Biochemist: The target is a DUF721 domain-containing protein from Hydrogenophaga sp.

Target sequence: MAVPRTPGCFSLQEAVGAAPALAQLRERADASRRCLELVRPMLPPGLRQQVLAGPIGDGEWCLLVSHAAAAAKLRQLVPAMCDALHANGAQVSAIRIKVQTVGR

Starting antibody Fv, each chain numbered sequentially: VH: EVQLVESGGGLVQPGGSLRLSCAASGYISKFSGINWVRQAPGKGLEWVGWISTGSRRATYAADFKRRFTFSLDTSKSTAYLQMNSLRAEDTAVYYCAKPGSFDFSGKTTLEVWGQGTLVTVSS VL: DIQMTQSPSSLSASVGDRVTITCSASQDISSVLNWYQQKPGKAPKVLIYFASSLESGVPSRFSGSGSGTDFTLTISSLQPEDFATYYCQQGYIFPWTFGQGTKVEIK

A model of the two together, with the target as the first chain:
């Protein structure tokens, strides 16, 4: 079952301890955050604040950005980002860059 | 489970060359890469560099870039460190190491190490 | 290059003592900091990765903390098998660099 099935039904501690599916989602979120921290130093300063960690799984990692221009800049960095991730043991075969409209 | 075994160390004169091997159990192509780390007798650890198993690109710490070359032979599940123009200060135990496997948890560390092989550069 | 400075260089302690080792980076490395234990004649063994995550099979008396430039490894109750040399290592920016090591000796 996916986290969260019924908002407010479980405490975070209960949800994590009670469900293997919730533990897996937490692991994926942690892995995505760590991937972002590993690539963040190679991003230009202006770009760093426009990037959010997205879904990760099956060898794919998604980066979320707010603008198409930022996405274009990130795509140029994908080879370097893959190298940094691989050096740290992340077996990410593809980085997907998606433009996500916040609050719309 | 995964094991790394270095070999090829020994005594060599200054200016000489030596090739170290790092044999991996299983398939080296399943790793993300192989790192080389050395330790001079009684001293700390020094990262020499790494090679990606996918892209075959290598990164070297500056002191080694012109004298050391990494390579892979995936059919033999083996990584190599070619050392040229050896100097007395290159005397060390040389380790190969790999990052942990990453599916969801992510590991940013050198999880599996070989036993090391001693290189002595002396007249 | 990012320089990693450990403190102290060595310490003497008794079984049961709480031991704290610090590691400082010359610039921000986020939380991309690992800790290794090395015994004489052996390869290093990872204890902590990503500053505070405990490697599988490592006893819970080991813990790590910190972010940015200042990091700490703590052994809450030293055991006979913990007498070793400990290294921190940053994996944030190439070239990766290690601290000079901290030797923990029996008092």
């Amino acid at each position: 079952m996916a986290v969260p099935r019924t908002p407010g039904c479980f405490s975070l501690q209960e949800a994590v301890g009670a469900a293997p599916a919730l533990a897996q989602l937490r692991e994926r979120a942690d892995a995505s955050r760590r991937c972002l921290e590993l690539v963040r130093p190679m991003l230009p300063p202006g770009l760093r604040q426009q990037v959010l960690a997205g879904p990760i799984g099956d060898g794919e990692w998604c980066l979320l950005v707010s603008h198409a221009a930022a996405a274009a800049k990130l795509r140029q960095l994908v080879p370097a980002m893959c190298d940094a991730l691989h050096a740290n043991g992340a077996q990410v075969s593809a980085i997907r860059i998606k433009v996500q409209t916040v609050g719309r | 489970e995964v094991q790394l075994v270095e070999s090829g160390g020994g005594l060599v004169q200054p200016g000489g060359s030596l090739r170290l091997s790092c044999a991996a159990s299983g398939y080296i192509s399943k790793f993300s890469g192989i790192n080389w780390v050395r330790q001079a007798p009684g001293k700390g650890l020094e990262w020499v560099g790494w090679i990606s198993t996918g892209s075959r690109r290598a990164t070297y710490a500056a002191d080694f870039k012109r004298r050391f070359t990494f390579s892979l032979d995936t059919s033999k599940s083996t990584a190599y460190l070619q050392m040229n123009s050896l100097r007395a200060e290159d005397t060390a135990v040389y380790y190969c190491a790999k990052p942990g496997s990453f599916d969801f948890s992510g590991k940013t560390t050198l999880e599996v190490w070989g036993q090391g092989t001693l290189v002595t550069v002396s007249s | 290059d990012i320089q990693m400075t450990q403190s102290p260089s060595s310490l003497s302690a008794s079984v049961g003592d709480r031991v704290t080792i610090t590691c400082s980076a010359s610039q921000d490395i986020s939380s991309v900091l690992n800790w290794y234990q090395q015994k004489p004649g052996k390869a290093p063994k990872v204890l902590i990765y990503f500053a505070s995550s405990l490697e599988s099979g490592v006893p819970s008396r080991f813990s790590g903390s910190g972010s940015g430039t200042d990091f700490t490894l703590t052994i809450s109750s030293l055991q006979p098998e913990d007498f070793a040399t400990y290294y921190c290592q940053q994996g944030y920016i190439f070239p990766w660099t290690f601290g000079q090591g901290t030797k923990v000796e029996i008092k």

Structural biologist: All structures and binding changes here are a computer model's predictions, not measurements.

Biochemist: What happens with heavy-chain W50E + light-chain F50L?

Structural biologist: Heavy-chain W50 rests against target H86 and A87, and light-chain F50 against target R34 and E37. Predicted binding is weaker, and the mutant has no reliable pose. Losing aromatic cover on these helices may be the cause, but neither edit can be singled out.

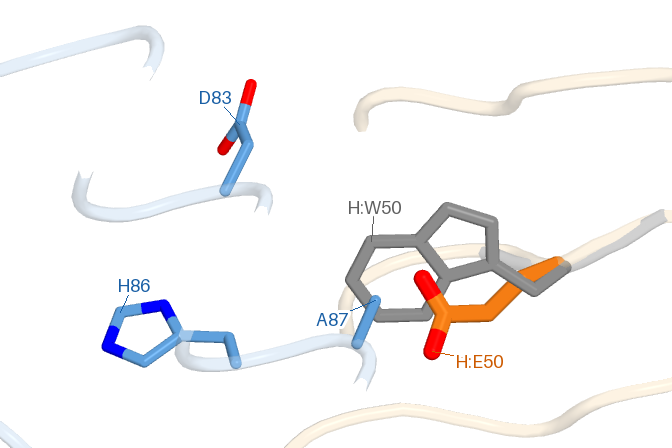
Heavy-chain W50E overlaid on the parent's pose near target D83, H86 and A87, with the old side chain gray, the new one orange and target residues blue. The close-ups each come from a single predicted structure, whose polar contacts are dashed; the discussion ignores those that don't recur across predictions.

Biochemist: And heavy-chain T108E?

Structural biologist: The threonine, in CDR-H3, touches target L38 and N88. Predicted affinity falls. The placement is uncertain, so I can only suggest that a long, charged side chain fits poorly beside that leucine.

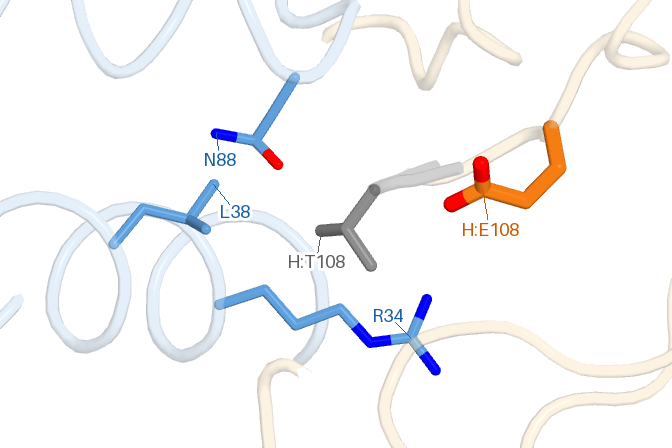
Heavy-chain T108E overlaid on the parent's pose near target R34, L38 and N88.

Biochemist: What about heavy-chain F104P, in the same loop?

Structural biologist: The ring lies against target E27 and R28. The calculation disfavors this mutant and finds no dependable pose. Proline restricts the backbone and may distort the loop.

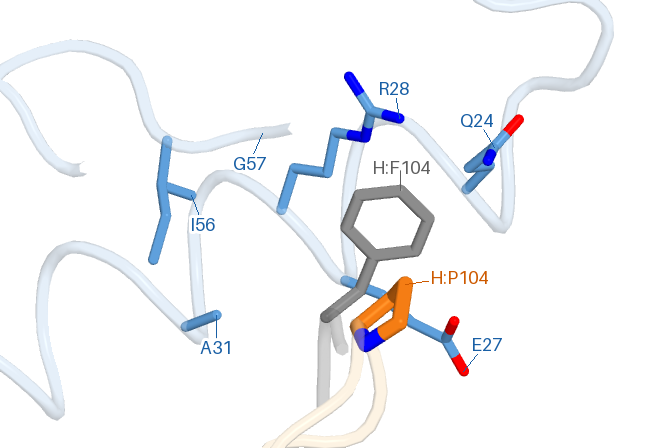
Heavy-chain F104P with target E27, R28 and I56.

Biochemist: How does heavy-chain P99D fare?

Structural biologist: This proline, at the base of CDR-H3, meets target N88 and G89. Predicted binding is weaker, again without a trustworthy pose. Aspartate may loosen the loop or bury an unpartnered charge.

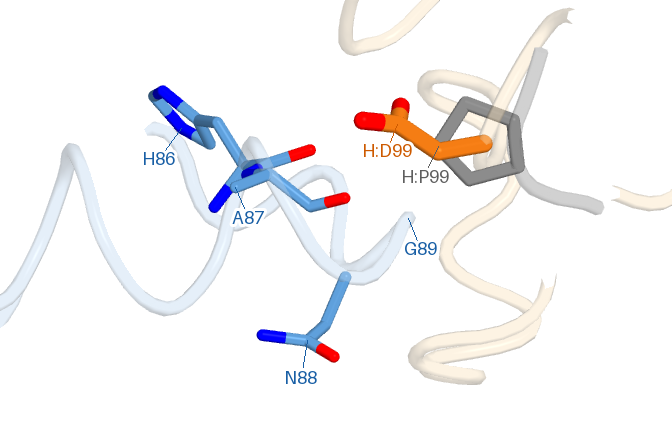
Heavy-chain P99D overlaid on the parent's pose near target N88 and G89.

Biochemist: What does heavy-chain F31K do?

Structural biologist: The phenylalanine, in CDR-H1, only grazes target Q91. Predicted affinity rises sharply, and this becomes the parent. Lysine lies along target H86, Q91 and S93, hydrogen-bonding to S93 and, through its backbone, to Q91. A long side chain with a polar tip probably suits this polar patch. Elsewhere, heavy-chain S55 gains a hydrogen bond to target D83, while heavy-chain S32 loses its bond to target H86.

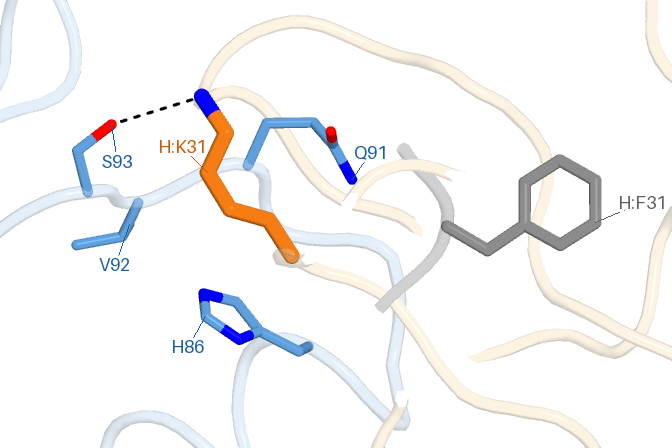
Heavy-chain F31K, with the old binder overlaid on the new pose, near target H86, Q91 and S93.

Biochemist: And light-chain G91N on top of that?

Structural biologist: The glycine, in CDR-L3, hardly reaches target N88. Predicted binding is stronger, so the edit is carried forward. Asparagine hydrogen-bonds to target N88, plausibly because amides can both donate and accept. That seems to outweigh the loss of backbone bonds from heavy-chain K31 to target Q91 and heavy-chain K107 to target N88.

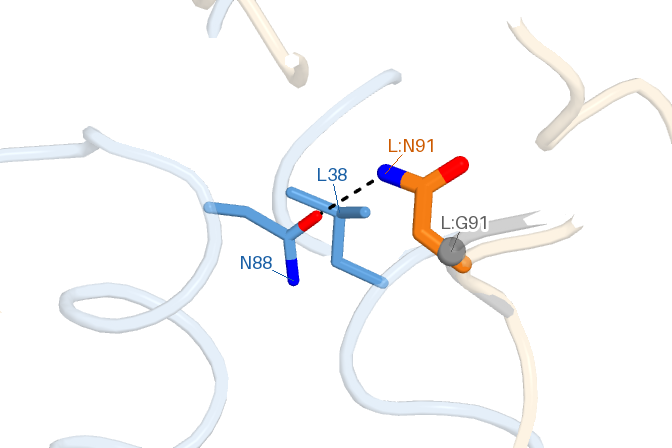
Light-chain G91N with target L38 and N88.

Biochemist: What comes of heavy-chain R57V?

Structural biologist: This CDR-H2 arginine forms a salt bridge with target D83 and a hydrogen bond to the backbone of target P79. Predicted affinity is about level, and the parent stays. Valine merely brushes target D83. Perhaps the arginine's bonds barely repay the cost of displacing water.

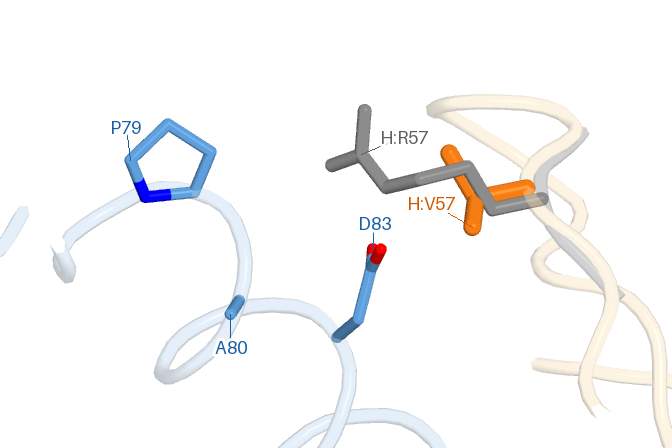
Heavy-chain R57V with target P79 and D83.

Biochemist: What about heavy-chain F104D?

Structural biologist: In this parent the ring leans on target R28 and I56. The calculation has no real preference, so the parent is kept. Aspartate just skims target A90, Q91 and V92. The ring looks dispensable, which suggests that proline's earlier problem lay in the backbone, though the parent was different.

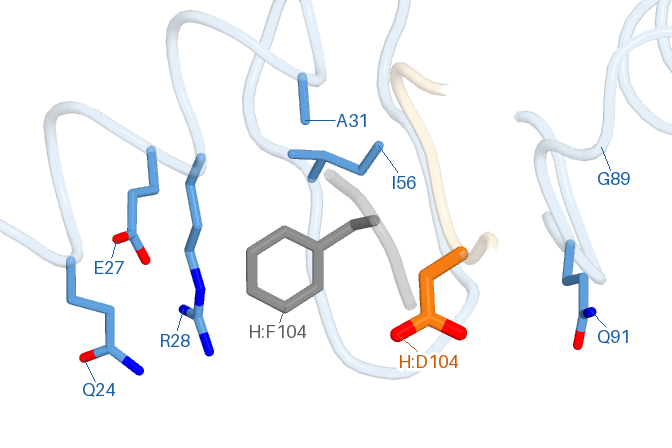
Heavy-chain F104D with target R28, I56 and Q91.

Biochemist: And heavy-chain S52N?

Structural biologist: This CDR-H2 serine makes only glancing contact with target D83. Predicted binding is essentially unchanged, and the edit is not kept. Asparagine hydrogen-bonds to target D83 and H86, but heavy-chain S55 loses its own bond to that aspartate. The gains and losses may cancel.

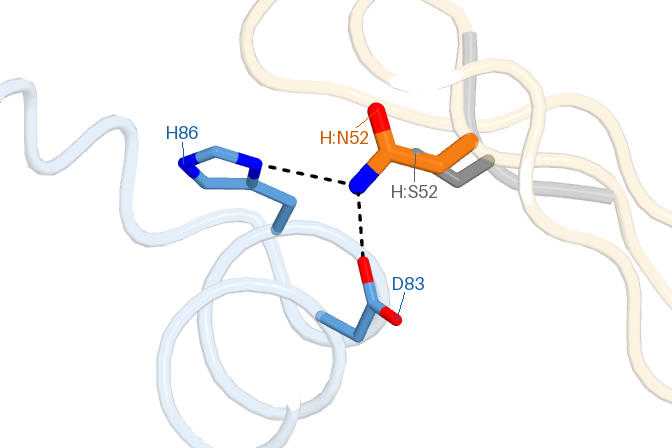
Heavy-chain S52N with target D83 and H86.

Biochemist: How does heavy-chain G54S + T108D do?

Structural biologist: The glycine, in CDR-H2, has no lasting target contact, while the threonine rests on target L38. The pair is disfavored by the calculation and is dropped. The pose shifts, leaving the serine grazing target Q91 and the aspartate grazing target R34. Lost glycine flexibility or lost packing could be responsible; this mutant cannot separate them.

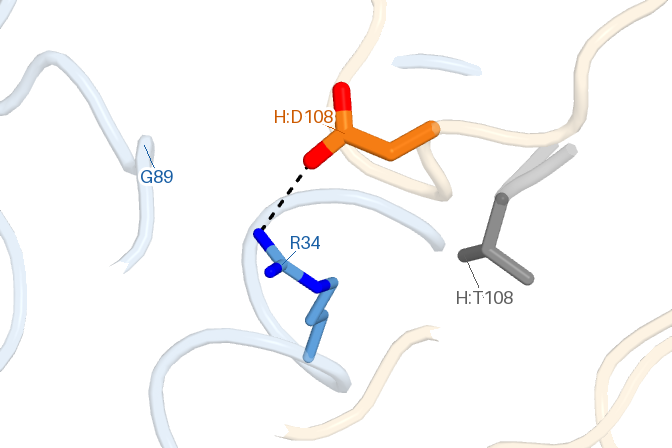
Heavy-chain T108D, with the old binder overlaid on the new pose, near target R34 and G89.

Biochemist: What about heavy-chain G106E?

Structural biologist: This CDR-H3 glycine lightly touches target A31 and R34. Predicted affinity hardly moves, so the parent stands. Glutamate only brushes target N88 and A90 and forms no salt bridge with target R34, so its charge apparently goes unused.

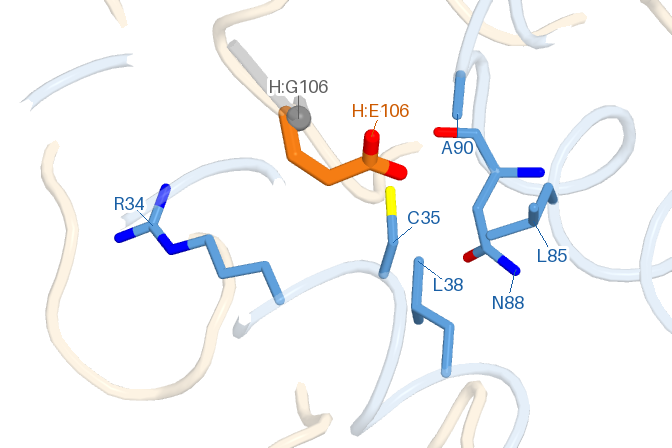
Heavy-chain G106E with target R34, N88 and A90.

Biochemist: And heavy-chain T108D + L110R?

Structural biologist: The threonine still sits against target L38, and the leucine, further along CDR-H3, has no regular target contact. Predicted binding is stronger, and both edits enter the parent. Neither new side chain keeps in touch with the target. However, heavy-chain K31 gains packing against target V92, heavy-chain F102 gains target A31, and heavy-chain P99 trades target N88 for A87. An indirect effect on loop shape is possible, but the contacts do not settle the cause, and neither edit can take sole credit.

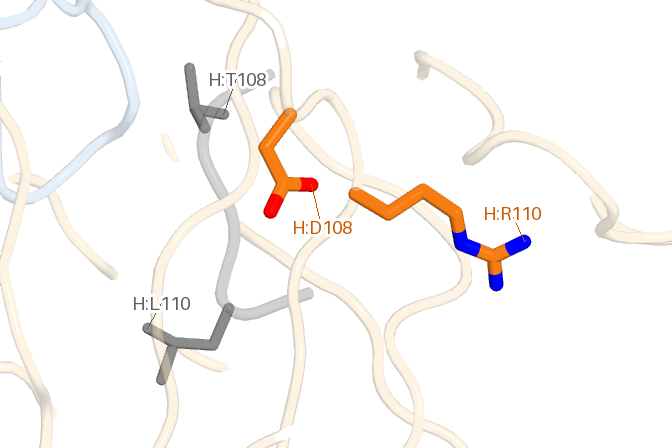
Heavy-chain T108D + L110R, with the old binder overlaid on the new pose and no target residue close enough to draw.

Biochemist: What does heavy-chain S105R do?

Structural biologist: The serine, in CDR-H3, scarcely touches target Q91. Predicted affinity holds steady, and the parent is retained. Arginine only grazes target E27, without a salt bridge. Heavy-chain F102 gains a backbone hydrogen bond to target Q91 but leaves target C35 and L38, possibly an even trade.

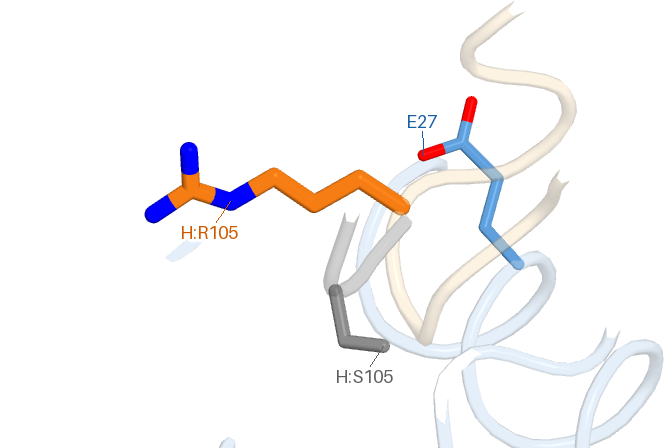
Heavy-chain S105R, with the old binder overlaid on the new pose, near target E27.

Biochemist: And heavy-chain F104K?

Structural biologist: By now the ring makes only faint contact with target E27. The mutant is neither favored nor disfavored by the calculation, and is set aside. Lysine finds no consistent partner, and neighboring heavy-chain F102 and D103 lose some contacts. With either charge tolerated, this side chain probably contributes little.

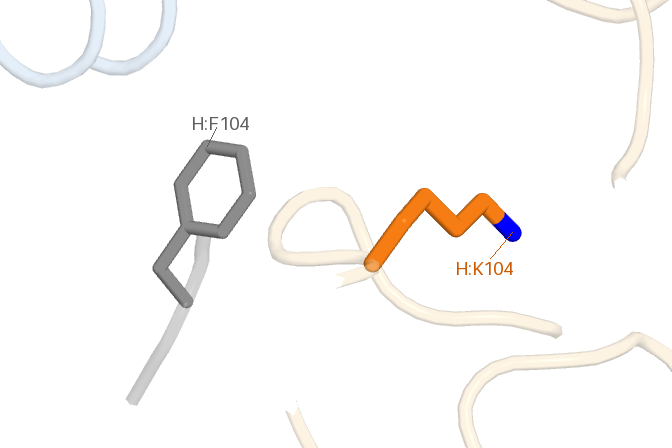
Heavy-chain F104K, with the old binder overlaid on the new pose and no target residue close enough to draw.

Biochemist: How about heavy-chain S32N + S55L?

Structural biologist: Heavy-chain S32 just reaches target H86, and heavy-chain S55 hydrogen-bonds to target D83. Predicted affinity falls, so the parent remains. Asparagine makes no stable contact, and leucine presses against target D83, unable to hydrogen-bond with its side chain. Heavy-chain W50 also loses that aspartate, and heavy-chain R57 its bond to target P79. Covering a carboxylate with a greasy group is a plausible cost, though the edits are not separated.

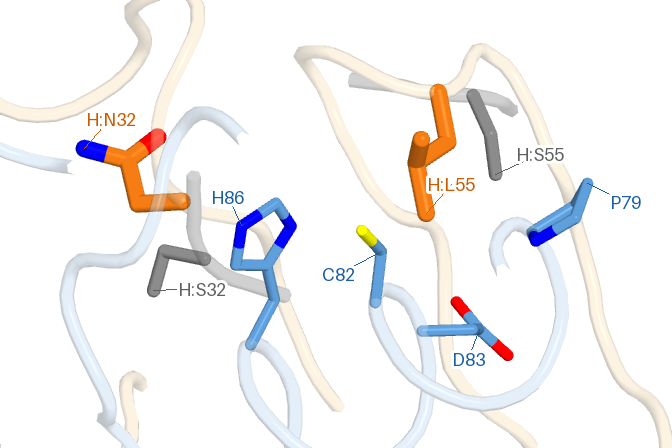
Heavy-chain S32N + S55L with target P79, D83 and H86.

Biochemist: What happens with heavy-chain K31Y + D108T?

Structural biologist: The lysine lies along target H86, Q91, V92 and S93; the aspartate has no persistent target contact. Predicted binding is much the same, and the parent stays. Tyrosine covers the same residues and adds a backbone hydrogen bond to target Q91, while the restored threonine finds no steady partner. Reach and a polar tip may matter more than charge at heavy-chain position 31, although the paired edits could mask each other.

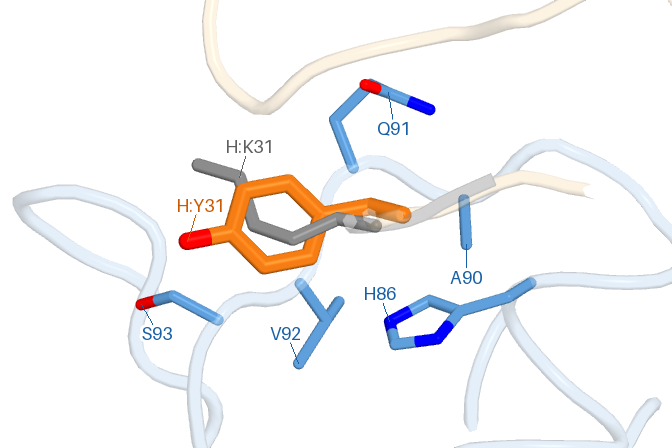
Heavy-chain K31Y with target H86, Q91, V92 and S93.

Biochemist: Which design is best overall?

Structural biologist: The one carrying heavy-chain F31K + T108D + L110R and light-chain G91N. Its predicted binding is far stronger than the starting design's, and its interface is modelled with confidence.

Final sequence: VH: EVQLVESGGGLVQPGGSLRLSCAASGYISKKSGINWVRQAPGKGLEWVGWISTGSRRATYAADFKRRFTFSLDTSKSTAYLQMNSLRAEDTAVYYCAKPGSFDFSGKDTREVWGQGTLVTVSS VL: DIQMTQSPSSLSASVGDRVTITCSASQDISSVLNWYQQKPGKAPKVLIYFASSLESGVPSRFSGSGSGTDFTLTISSLQPEDFATYYCQQNYIFPWTFGQGTKVEIK

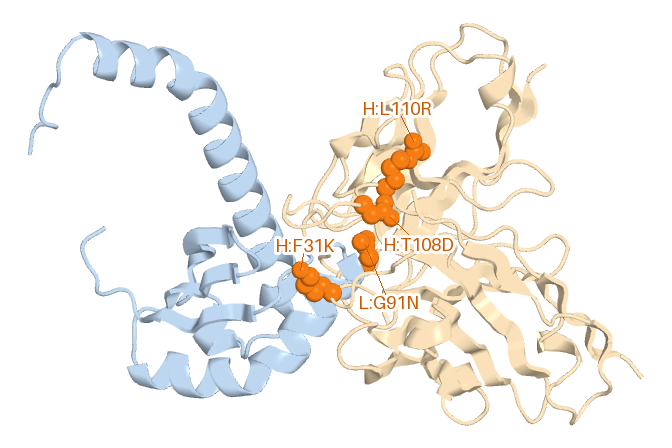
The whole final complex, with the target pale blue, the binder pale orange and side chains that differ from the start as orange spheres.

Biochemist: So what does this target want from a binder?

Structural biologist: The predictions favor a long, polar-tipped side chain at heavy-chain 31, lying along target H86 and Q91 to S93, and an amide at light-chain 91 to pair with target N88. They also favor heavy-chain D108 and R110 together, for unclear reasons.

In the modelled interface, heavy-chain F102 spans target A31 to L38 and N88 to A90, while heavy-chain S101 to D103 hydrogen-bond to the target loop's backbone. Heavy-chain W50 and light-chain F50 and W96 cover the target's helices, and heavy-chain S55 offers a hydroxyl to target D83. These look worth keeping, although none is changed on its own. Heavy-chain 52, 57, 105 and 106 tolerate the edits tried, and heavy-chain 104 accepts either charge.

The predictions argue against heavy-chain P99D, F104P and T108E, albeit from uncertain poses. From paired edits, they also caution against replacing the aromatics at position 50 of both chains, heavy-chain G54S + T108D, and heavy-chain S32N + S55L, which puts a hydrophobic side chain against target D83.